The site on this M67 family metallopeptidase from an Acidobacteriota bacterium posed a problem of mixed chemistry: exposed hydrophobic side chains lay among arginines and carboxylates. A binder had to cover the nonpolar surface while accommodating charges of both signs. The starting point was a helical minibinder of 73 residues.

Target sequence: MRVRRAVIDAIVEQARRERPLECCGLLIGTGDEVIQSRAARNARASAVAYLVDPRDHFDAIRDARAKGLSVVGAYHSHPRSPAQPSETDIREANDPDFIHVIVSLANEEPQVAAFRMNDGQAIGLPLAIVD

Starting binder: MNLSKKTVKRLISSFSKVVDLKEKGEYGGDEDNREYLDQLQFLIDDAEEKPEENKEDIKKLKELYSRQSKFVQ

Structure prediction before any mutation:
């Protein structure tokens, strides 16, 4: 998958700003290309769990369609754990086409990883950051 | 607005999880309960453009609307 550097920078900045809570949001683009991000409220307001607020998900869909784009995935942060999906993340995923991006702040240098999830398994996606 | 079936099902799942949290007293978000209700109404209206095709989704959305309306005053 391809993602613009500005998107990665925005996600990392949001993750740092919202620490120690998990941040989350939507990935906007086409297919395997992520062009924009949209920050969302975490309806759980938790350091160890997230739920993208459906109001922000709804608004992201509406706004993306106005630009001829779509919601292609979601992201969230791990303030203290690696950039790997949790067992719950994998179990609750039901769309093999949805891109999942995880930003870890467990180390000083942020770790960013991408996945697709299906049938109780996560598959790592090669992440190409483009300008 | 012609939302895909997959998109509608994701939104139904997401709204359901939030309403579940509110009913348990575990919701961590803000108190703008009217916005939730307005968006559910929009989804109902959109699904009703093809009522036979979207019968199951309409039923779920109306149930969520009813549950969410208890938080609006």
């Amino acid at each position: 998958m391809r993602v613009r550097r500005a998107v990665i920078d925005a996600i990392v900045e949001q993750a740092r700003r919202e620490r120690p809570l998990e941040c989350c949001g939507l990935l906007i683009g086409t297919g395997d290309e992520v062009i924009q991000s949209r920050a969302a409220r975490n309806a759980r307001a938790s350091a160890v769990a997230y739920l993208v607020d459906p109001r922000d998900h709804f608004d992201a869909i509406r706004d993306a369609r106005a630009k001829g784009l779509s919601v292609v995935g979601a992201y969230h942060s791990h303030p203290r754990s690696p950039a790997q999906p949790s067992e719950t993340d994998i179990r609750e995923a039901n769309d093999p086409d949805f891109i999942h991006v995880i930003v870890s702040l467990a180390n000083e240098e942020p770790q960013v990883a991408a996945f697709r999830m299906n049938d109780g398994q996560a598959i790592g996606l090669p992440l190409a950051i483009v300008d | 607005m012609n939302l895909s079936k997959k998109t509608v099902k994701r939104l139904i799942s997401s709204f359901s999880k939030v309403v579940d949290l509110k009913e348990k007293g575990e919701y961590g978000g803000d108190e703008d309960n009217r916005e939730y209700l307005d968006q559910l109404q929009f989804l109902i209206d959109d699904a009703e453009e093809k009522p036979e095709e979207n019968k199951e989704d309409i039923k779920k959305l109306k149930e969520l609307y009813s549950r969410q309306s208890k938080f609006v005053q």

All structures and binding outcomes here were computed, and none was tested by experiment. Each candidate was built from the best design so far and compared with it. Substitutions always refer to the binder.

## Candidate 1: M1V + V18I + Y36N

Binder M1 lay against target R65, and V18 in the first helix touched target L51 and P54. Y36, in the second helix, covered target P54 and R55 and hydrogen-bonded to D53 and R55.

Predicted affinity was much lower. I18 kept both partners, but V1 only grazed R65, and N36 retained just the contact with R55. Losing the tyrosine's ring and hydroxyl was a plausible cause, though the combination could not establish that.

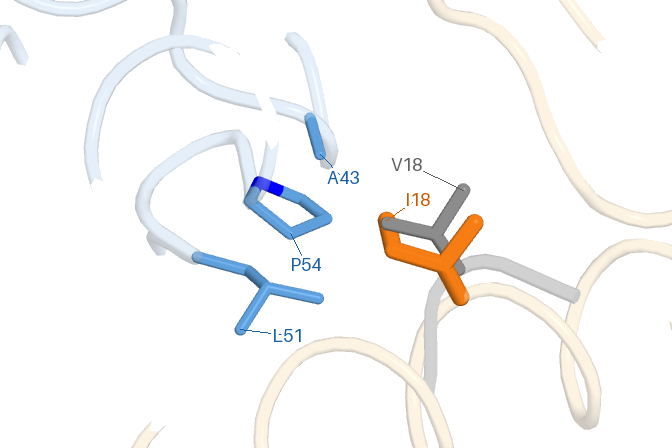
V18I beside target A43, L51 and P54, with the old side chain in gray, the new one in orange and target residues in blue. Throughout, dashed lines are the polar contacts of just the one model drawn; only those that persist from model to model count as bonds in the text.

## Candidate 2: L11N + K17R + D32N

Binder L11 rested on a patch formed by target H57, F58 and I61. K17 touched target L51 and paired with E92, while D32 only brushed target R55.

The calculation strongly disfavored this candidate. N11 made little contact with the patch, and N32 stayed marginal. R17 kept the salt bridge but came near target R44, another positive charge. A small polar amide probably covered the patch poorly, and repulsion may have added to the cost.

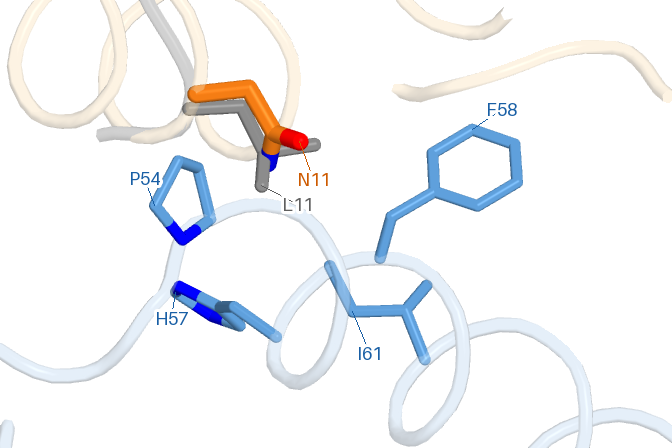
L11N with target P54, H57, F58 and I61.

## Candidate 3: D32E

Binder D32, in the second helix, had only a glancing contact with target R55.

Predicted affinity was essentially unchanged, and the starting design was retained. E32 remained just as peripheral, suggesting that a longer reach gave the carboxylate no useful new partner.

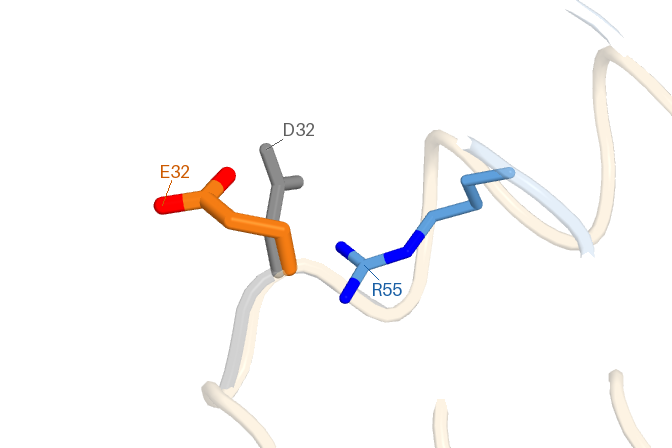
D32E near target R55.

## Candidate 4: F15W

The ring of binder F15, in the first helix, sat against target P54.

The tryptophan variant underperformed in silico. W15 still touched P54, but binder Y27 and Y36 lost their hydrogen bonds to target R55. The larger ring found no additional partner and may have displaced its neighbors.

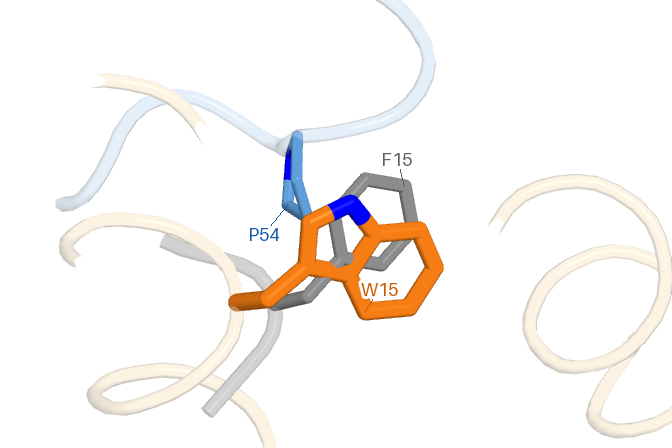
F15W beside target P54.

## Candidate 5: R10L + L11K + E35R

Binder R10 formed a salt bridge with target D95 and lay along H57 and F98, next to L11 on the hydrophobic patch. E35 paired with target R55 but also sat near the like-charged D59.

This was expected to be a far weaker binder. The calculation could not place it reliably, so no new contacts could be read. Chemically, the substitutions removed acid-base pairings, put a charge opposite the nonpolar patch and set an arginine opposite R55; any of these could have contributed.

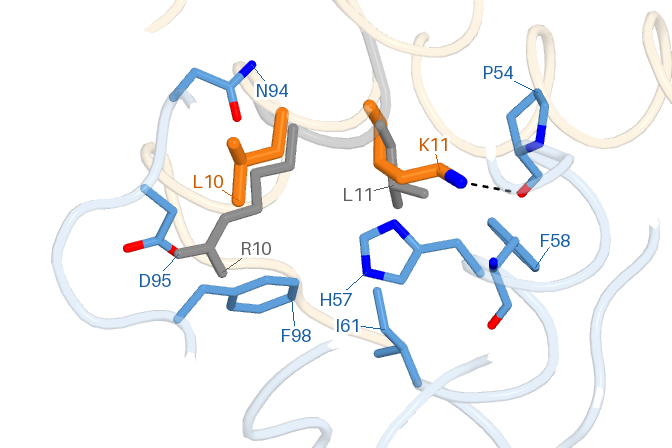
L11K and R10L with target residues including H57, F58, I61, D95 and F98.

## Candidate 6: S14G

Binder S14, in the first helix, touched target P54 and hydrogen-bonded to the backbone of V52.

The substitution was predicted to improve binding, and this became the best design so far. G14 gave up that bond and hardly met P54, while binder G29 gained a backbone hydrogen bond with target A43. Glycine usually destabilizes helices, but removing the side chain may have let this one settle more comfortably against the target.

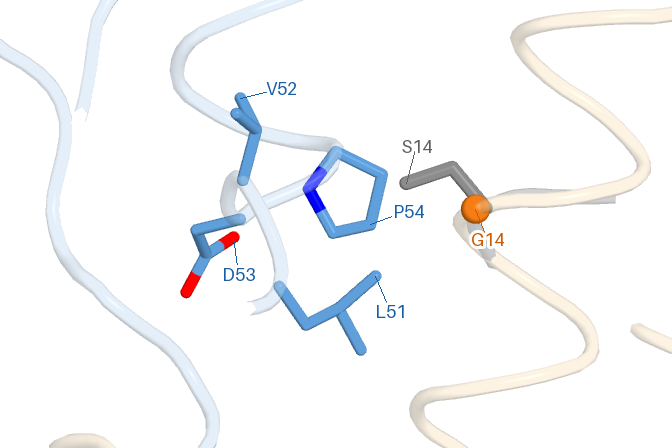
S14G with target L51, V52, D53 and P54.

## Candidate 7: D32A

In the design carrying G14, binder D32 still lay at the fringe of target R55.

Predicted affinity was lower with alanine. A32 was equally marginal, and binder Q39 lost a hydrogen bond to the backbone of R55. The contacts at position 32 did not explain the decline.

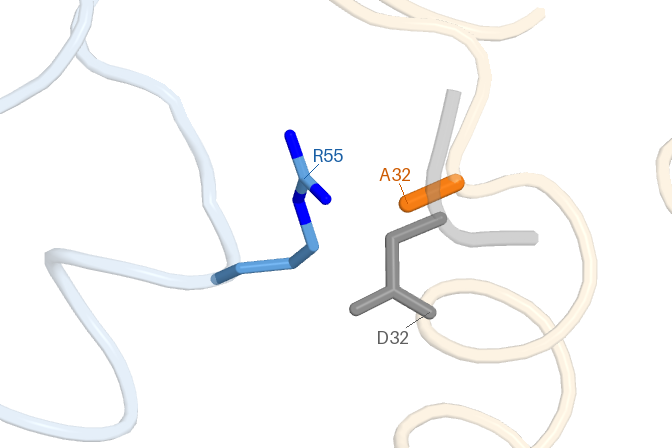
D32A near target R55.

## Candidate 8: L11F + K17H + F42I

Binder L11 covered target H57, F58 and I61, K17 bridged to target E92, and F42 in the second helix met target F58.

The set was predicted to impair binding severely. F11 and I42 kept their partners, whereas H17 touched L51 without the salt bridge. The backbone bonds from binder G28 and G29 to target A43 also vanished. Altered hydrophobic shapes, the missing charge or both may have been responsible.

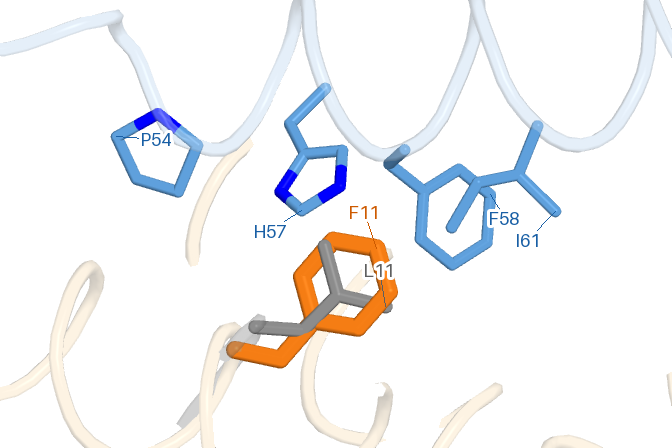
L11F with target P54, H57, F58 and I61.

## Candidate 9: L3F + L21E + Q39E

Binder L3 leaned on target R65, and L21 on target R44. Q39 lay across target R55 and F58, hydrogen-bonding to D59 and to the backbone of R55.

This candidate underperformed by a wide margin in silico. F3 moved to F58 and I61, and E21 formed a salt bridge with R44. E39, however, lost the glutamine's hydrogen bonds and placed a negative charge beside D59, which may have outweighed the gains.

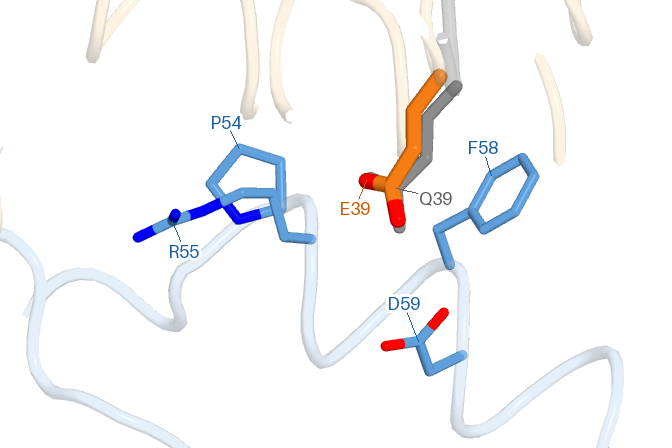
Q39E with target P54, R55, F58 and D59.

## Candidate 10: T7E + E35I + D57N

Binder T7 touched target I61. E35 paired with target R55 while lying close to D59, and binder D57, in the third helix, had no consistent contact with the target.

The calculation favored this combination, and all three substitutions were carried forward. E7 kept the I61 contact and added a salt bridge to R65. I35 lay against R55, giving up a salt bridge but also the repulsion from D59, while N57 stayed off the interface. Better charge matching was a likely explanation, although no substitution could be credited separately.

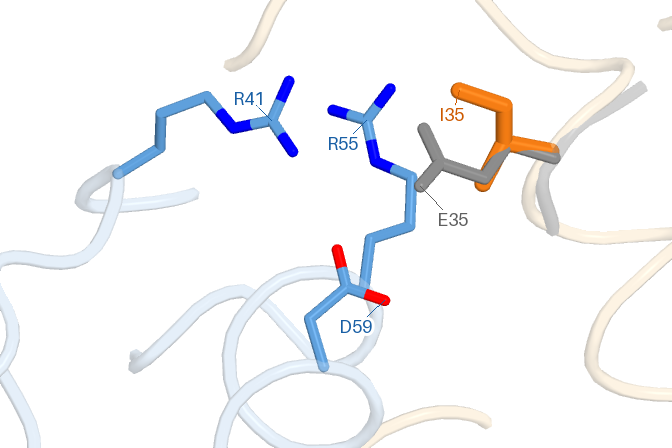
E35I with target R41, R55 and D59.

## Candidate 11: V8H + K9Q + L37Y

Binder V8 and K9 in the first helix and L37 in the second made no lasting contact with the target.

The result was expected to be a weaker binder. The new side chains did not engage the target either, yet hydrogen bonds from binder G29 to target A43, and from binder D32 and Q39 to target R55, disappeared. An indirect effect on the binder's shape was possible.

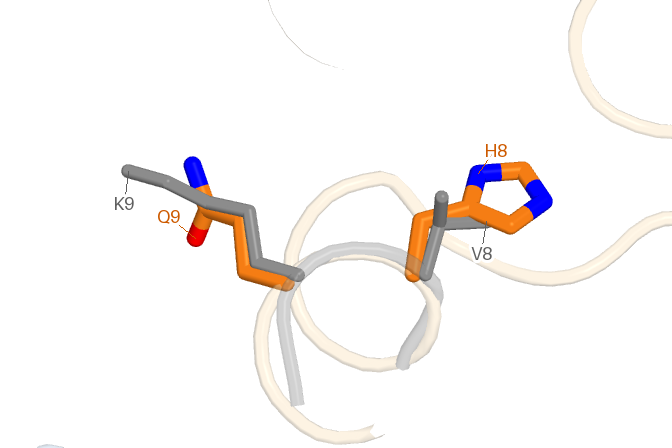
K9Q and V8H, with no target residue near enough to be drawn.

## Candidate 12: L21M

Binder L21, late in the first helix, rested against target R44.

The calculation showed no clear preference, so leucine stayed. M21 made the same contact, suggesting that either long nonpolar side chain could serve. The backbone bonds to target A43 were lost without an evident net penalty.

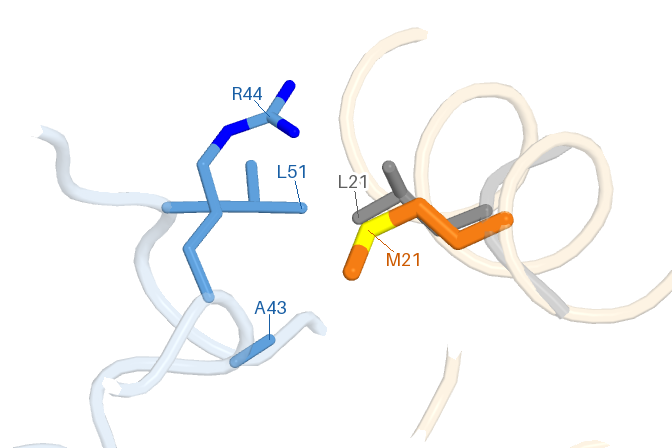
L21M with target A43, R44 and L51.

## Candidate 13: N2S + K6F + Q39V

Binder N2 bonded through its backbone to target R65, and K6 paired with target D97. Q39 contacted target R55, F58 and D59.

These substitutions were disfavored by the calculation. S2 preserved the backbone bond, but F6 had no persistent partner and V39 reached only F58. The nonpolar replacements could not reproduce the lost salt bridge and hydrogen bonds, which probably contributed.

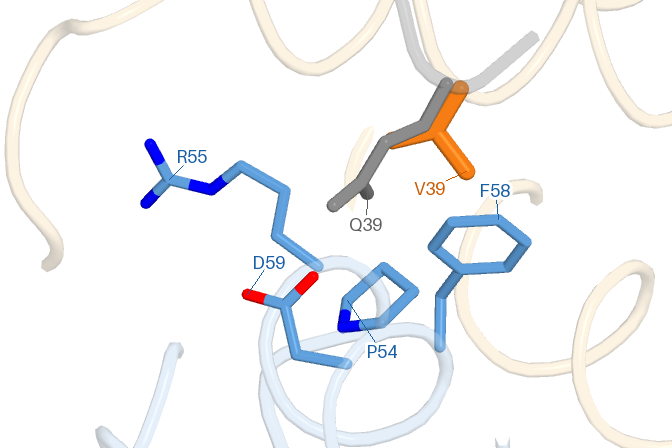
Q39V with target P54, R55, F58 and D59.

## Candidate 14: E7M + V18I + L21V

Binder E7 touched target I61 and paired with R65. V18 met target P54, and L21 met target R44.

Predicted affinity fell sharply. M7 kept I61 but could not form the salt bridge, and the shorter V21 no longer held a contact. I18 added target L51, evidently without making up the difference. Lost charge pairing and lost reach were both plausible causes.

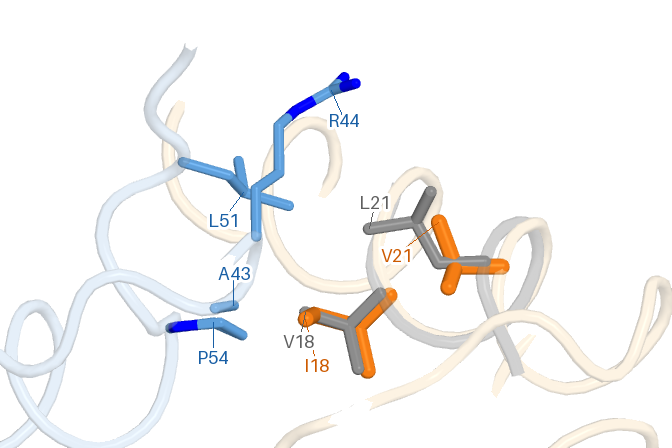
V18I and L21V with target A43, R44, L51 and P54.

## Candidate 15: N2E + L11M + F42L

Binder N2 held its backbone bond to target R65, L11 occupied the patch at target H57, F58 and I61, and F42 adjoined target F58.

A much weaker binder was predicted. All three positions kept their partners, and M11 also reached P54. Binder M1 left target I61 and the backbone bonds to target A43 were lost, but the contacts gave no clear account of so large a drop. The precise fit around F58 may have mattered.

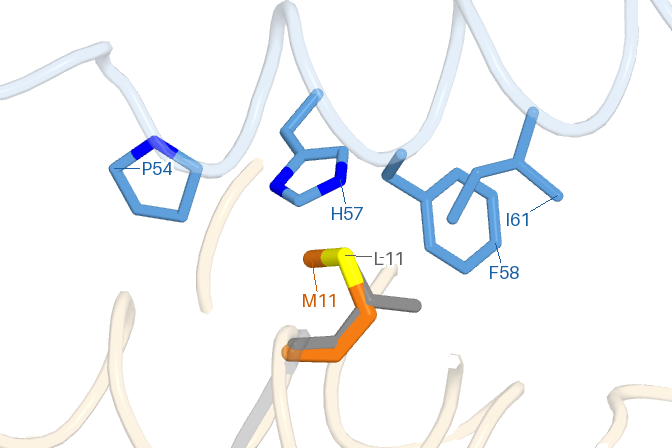
L11M with target P54, H57, F58 and I61.

## Candidate 16: V8H + K22V + D32A

Binder V8 and K22, both in the first helix, had no regular target partner. D32 now made a backbone hydrogen bond with target R55.

This candidate outperformed the best design so far in silico and replaced it. H8 and V22 stayed off the interface, and A32 only skimmed R55. Elsewhere, binder M1 gained contact with target R65, L3 with target I61, and Y27 a hydrogen bond to target D53, while contacts with target R44 and the A43 backbone were lost. The binder may have shifted slightly. D32A alone had been disfavored in an earlier design, so the gain could not be assigned to it.

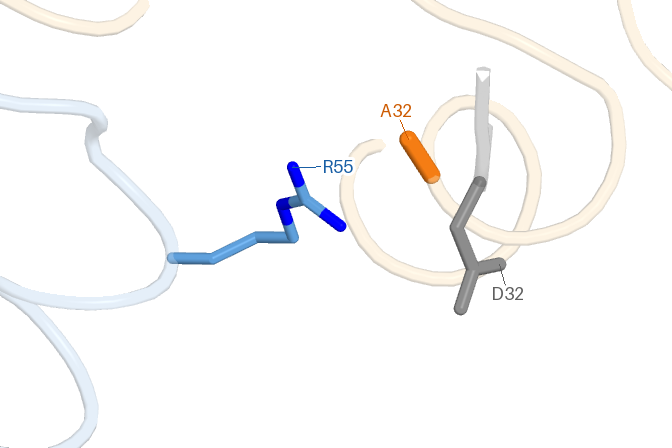
D32A beside target R55.

## Candidate 17: E7I + Y27F + Q39H

Binder E7 paired with target R65. Y27, in the loop between the first two helices, touched target A43 and hydrogen-bonded to D53, while Q39 lay over target R55 and F58.

The substitutions were predicted to impair binding greatly and were not kept. I7 lost the salt bridge and scarcely reached I61, and F27, lacking the hydroxyl, retained only A43. H39 kept its neighbors and bonded to D59, so the losses at positions 7 and 27 seemed the likelier causes.

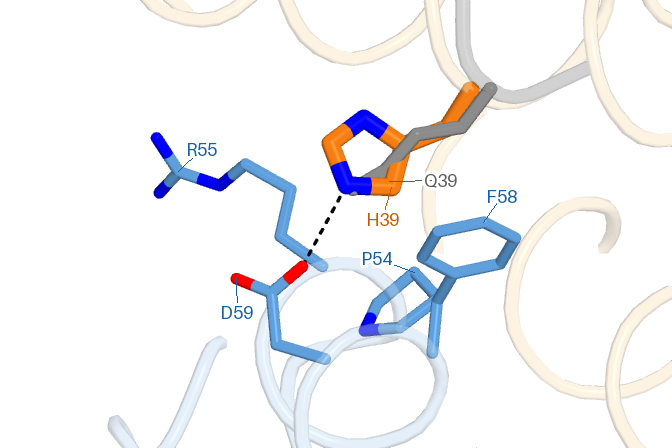
Q39H with target P54, R55, F58 and D59.

## The resulting design

The best design overall was candidate 16, carrying T7E + V8H + S14G + K22V + D32A + E35I + D57N. Its interface was confidently modelled, and its predicted affinity was much higher than that of the starting binder.

Final binder: MNLSKKEHKRLISGFSKVVDLVEKGEYGGDEANRIYLDQLQFLIDDAEEKPEENKENIKKLKELYSRQSKFVQ

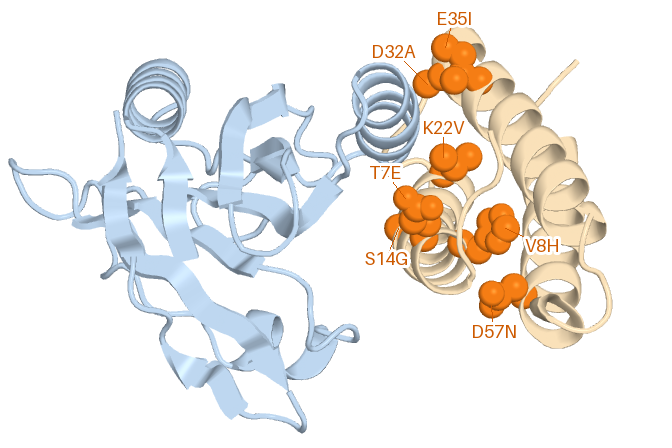
The whole final complex, with the target in pale blue, the binder in pale orange and side chains that differ from the start as orange spheres.

## What the predictions favored

The favored interface centered on nonpolar coverage of target P54, F58 and I61. Binder F15, V18 and Y36 surrounded P54, while L11, F42 and L43 met F58, and M1, L3 and L11 covered I61. Single substitutions supported compact choices near P54: glycine over serine at position 14, and phenylalanine over tryptophan at 15. Every candidate replacing L11 fared much worse in silico, although each also carried other substitutions.

Around this core, the favored design matched charges, with binder K6 opposite target D97, R10 opposite D95, K17 opposite E92 and E7 opposite R65. Binder Y27 and Y36 offered hydrogen bonds to target D53, and the uncharged I35 and Q39 lay against target R55. At position 21, leucine and methionine were about equally acceptable.

Mostly on the evidence of combined substitutions, the predictions argued against polar or charged residues at position 11, carboxylates near target D59, and removing the peripheral salt bridges or tyrosine hydroxyls. They also showed that an added contact did not guarantee a gain, and that positions away from the interface could not be assumed neutral.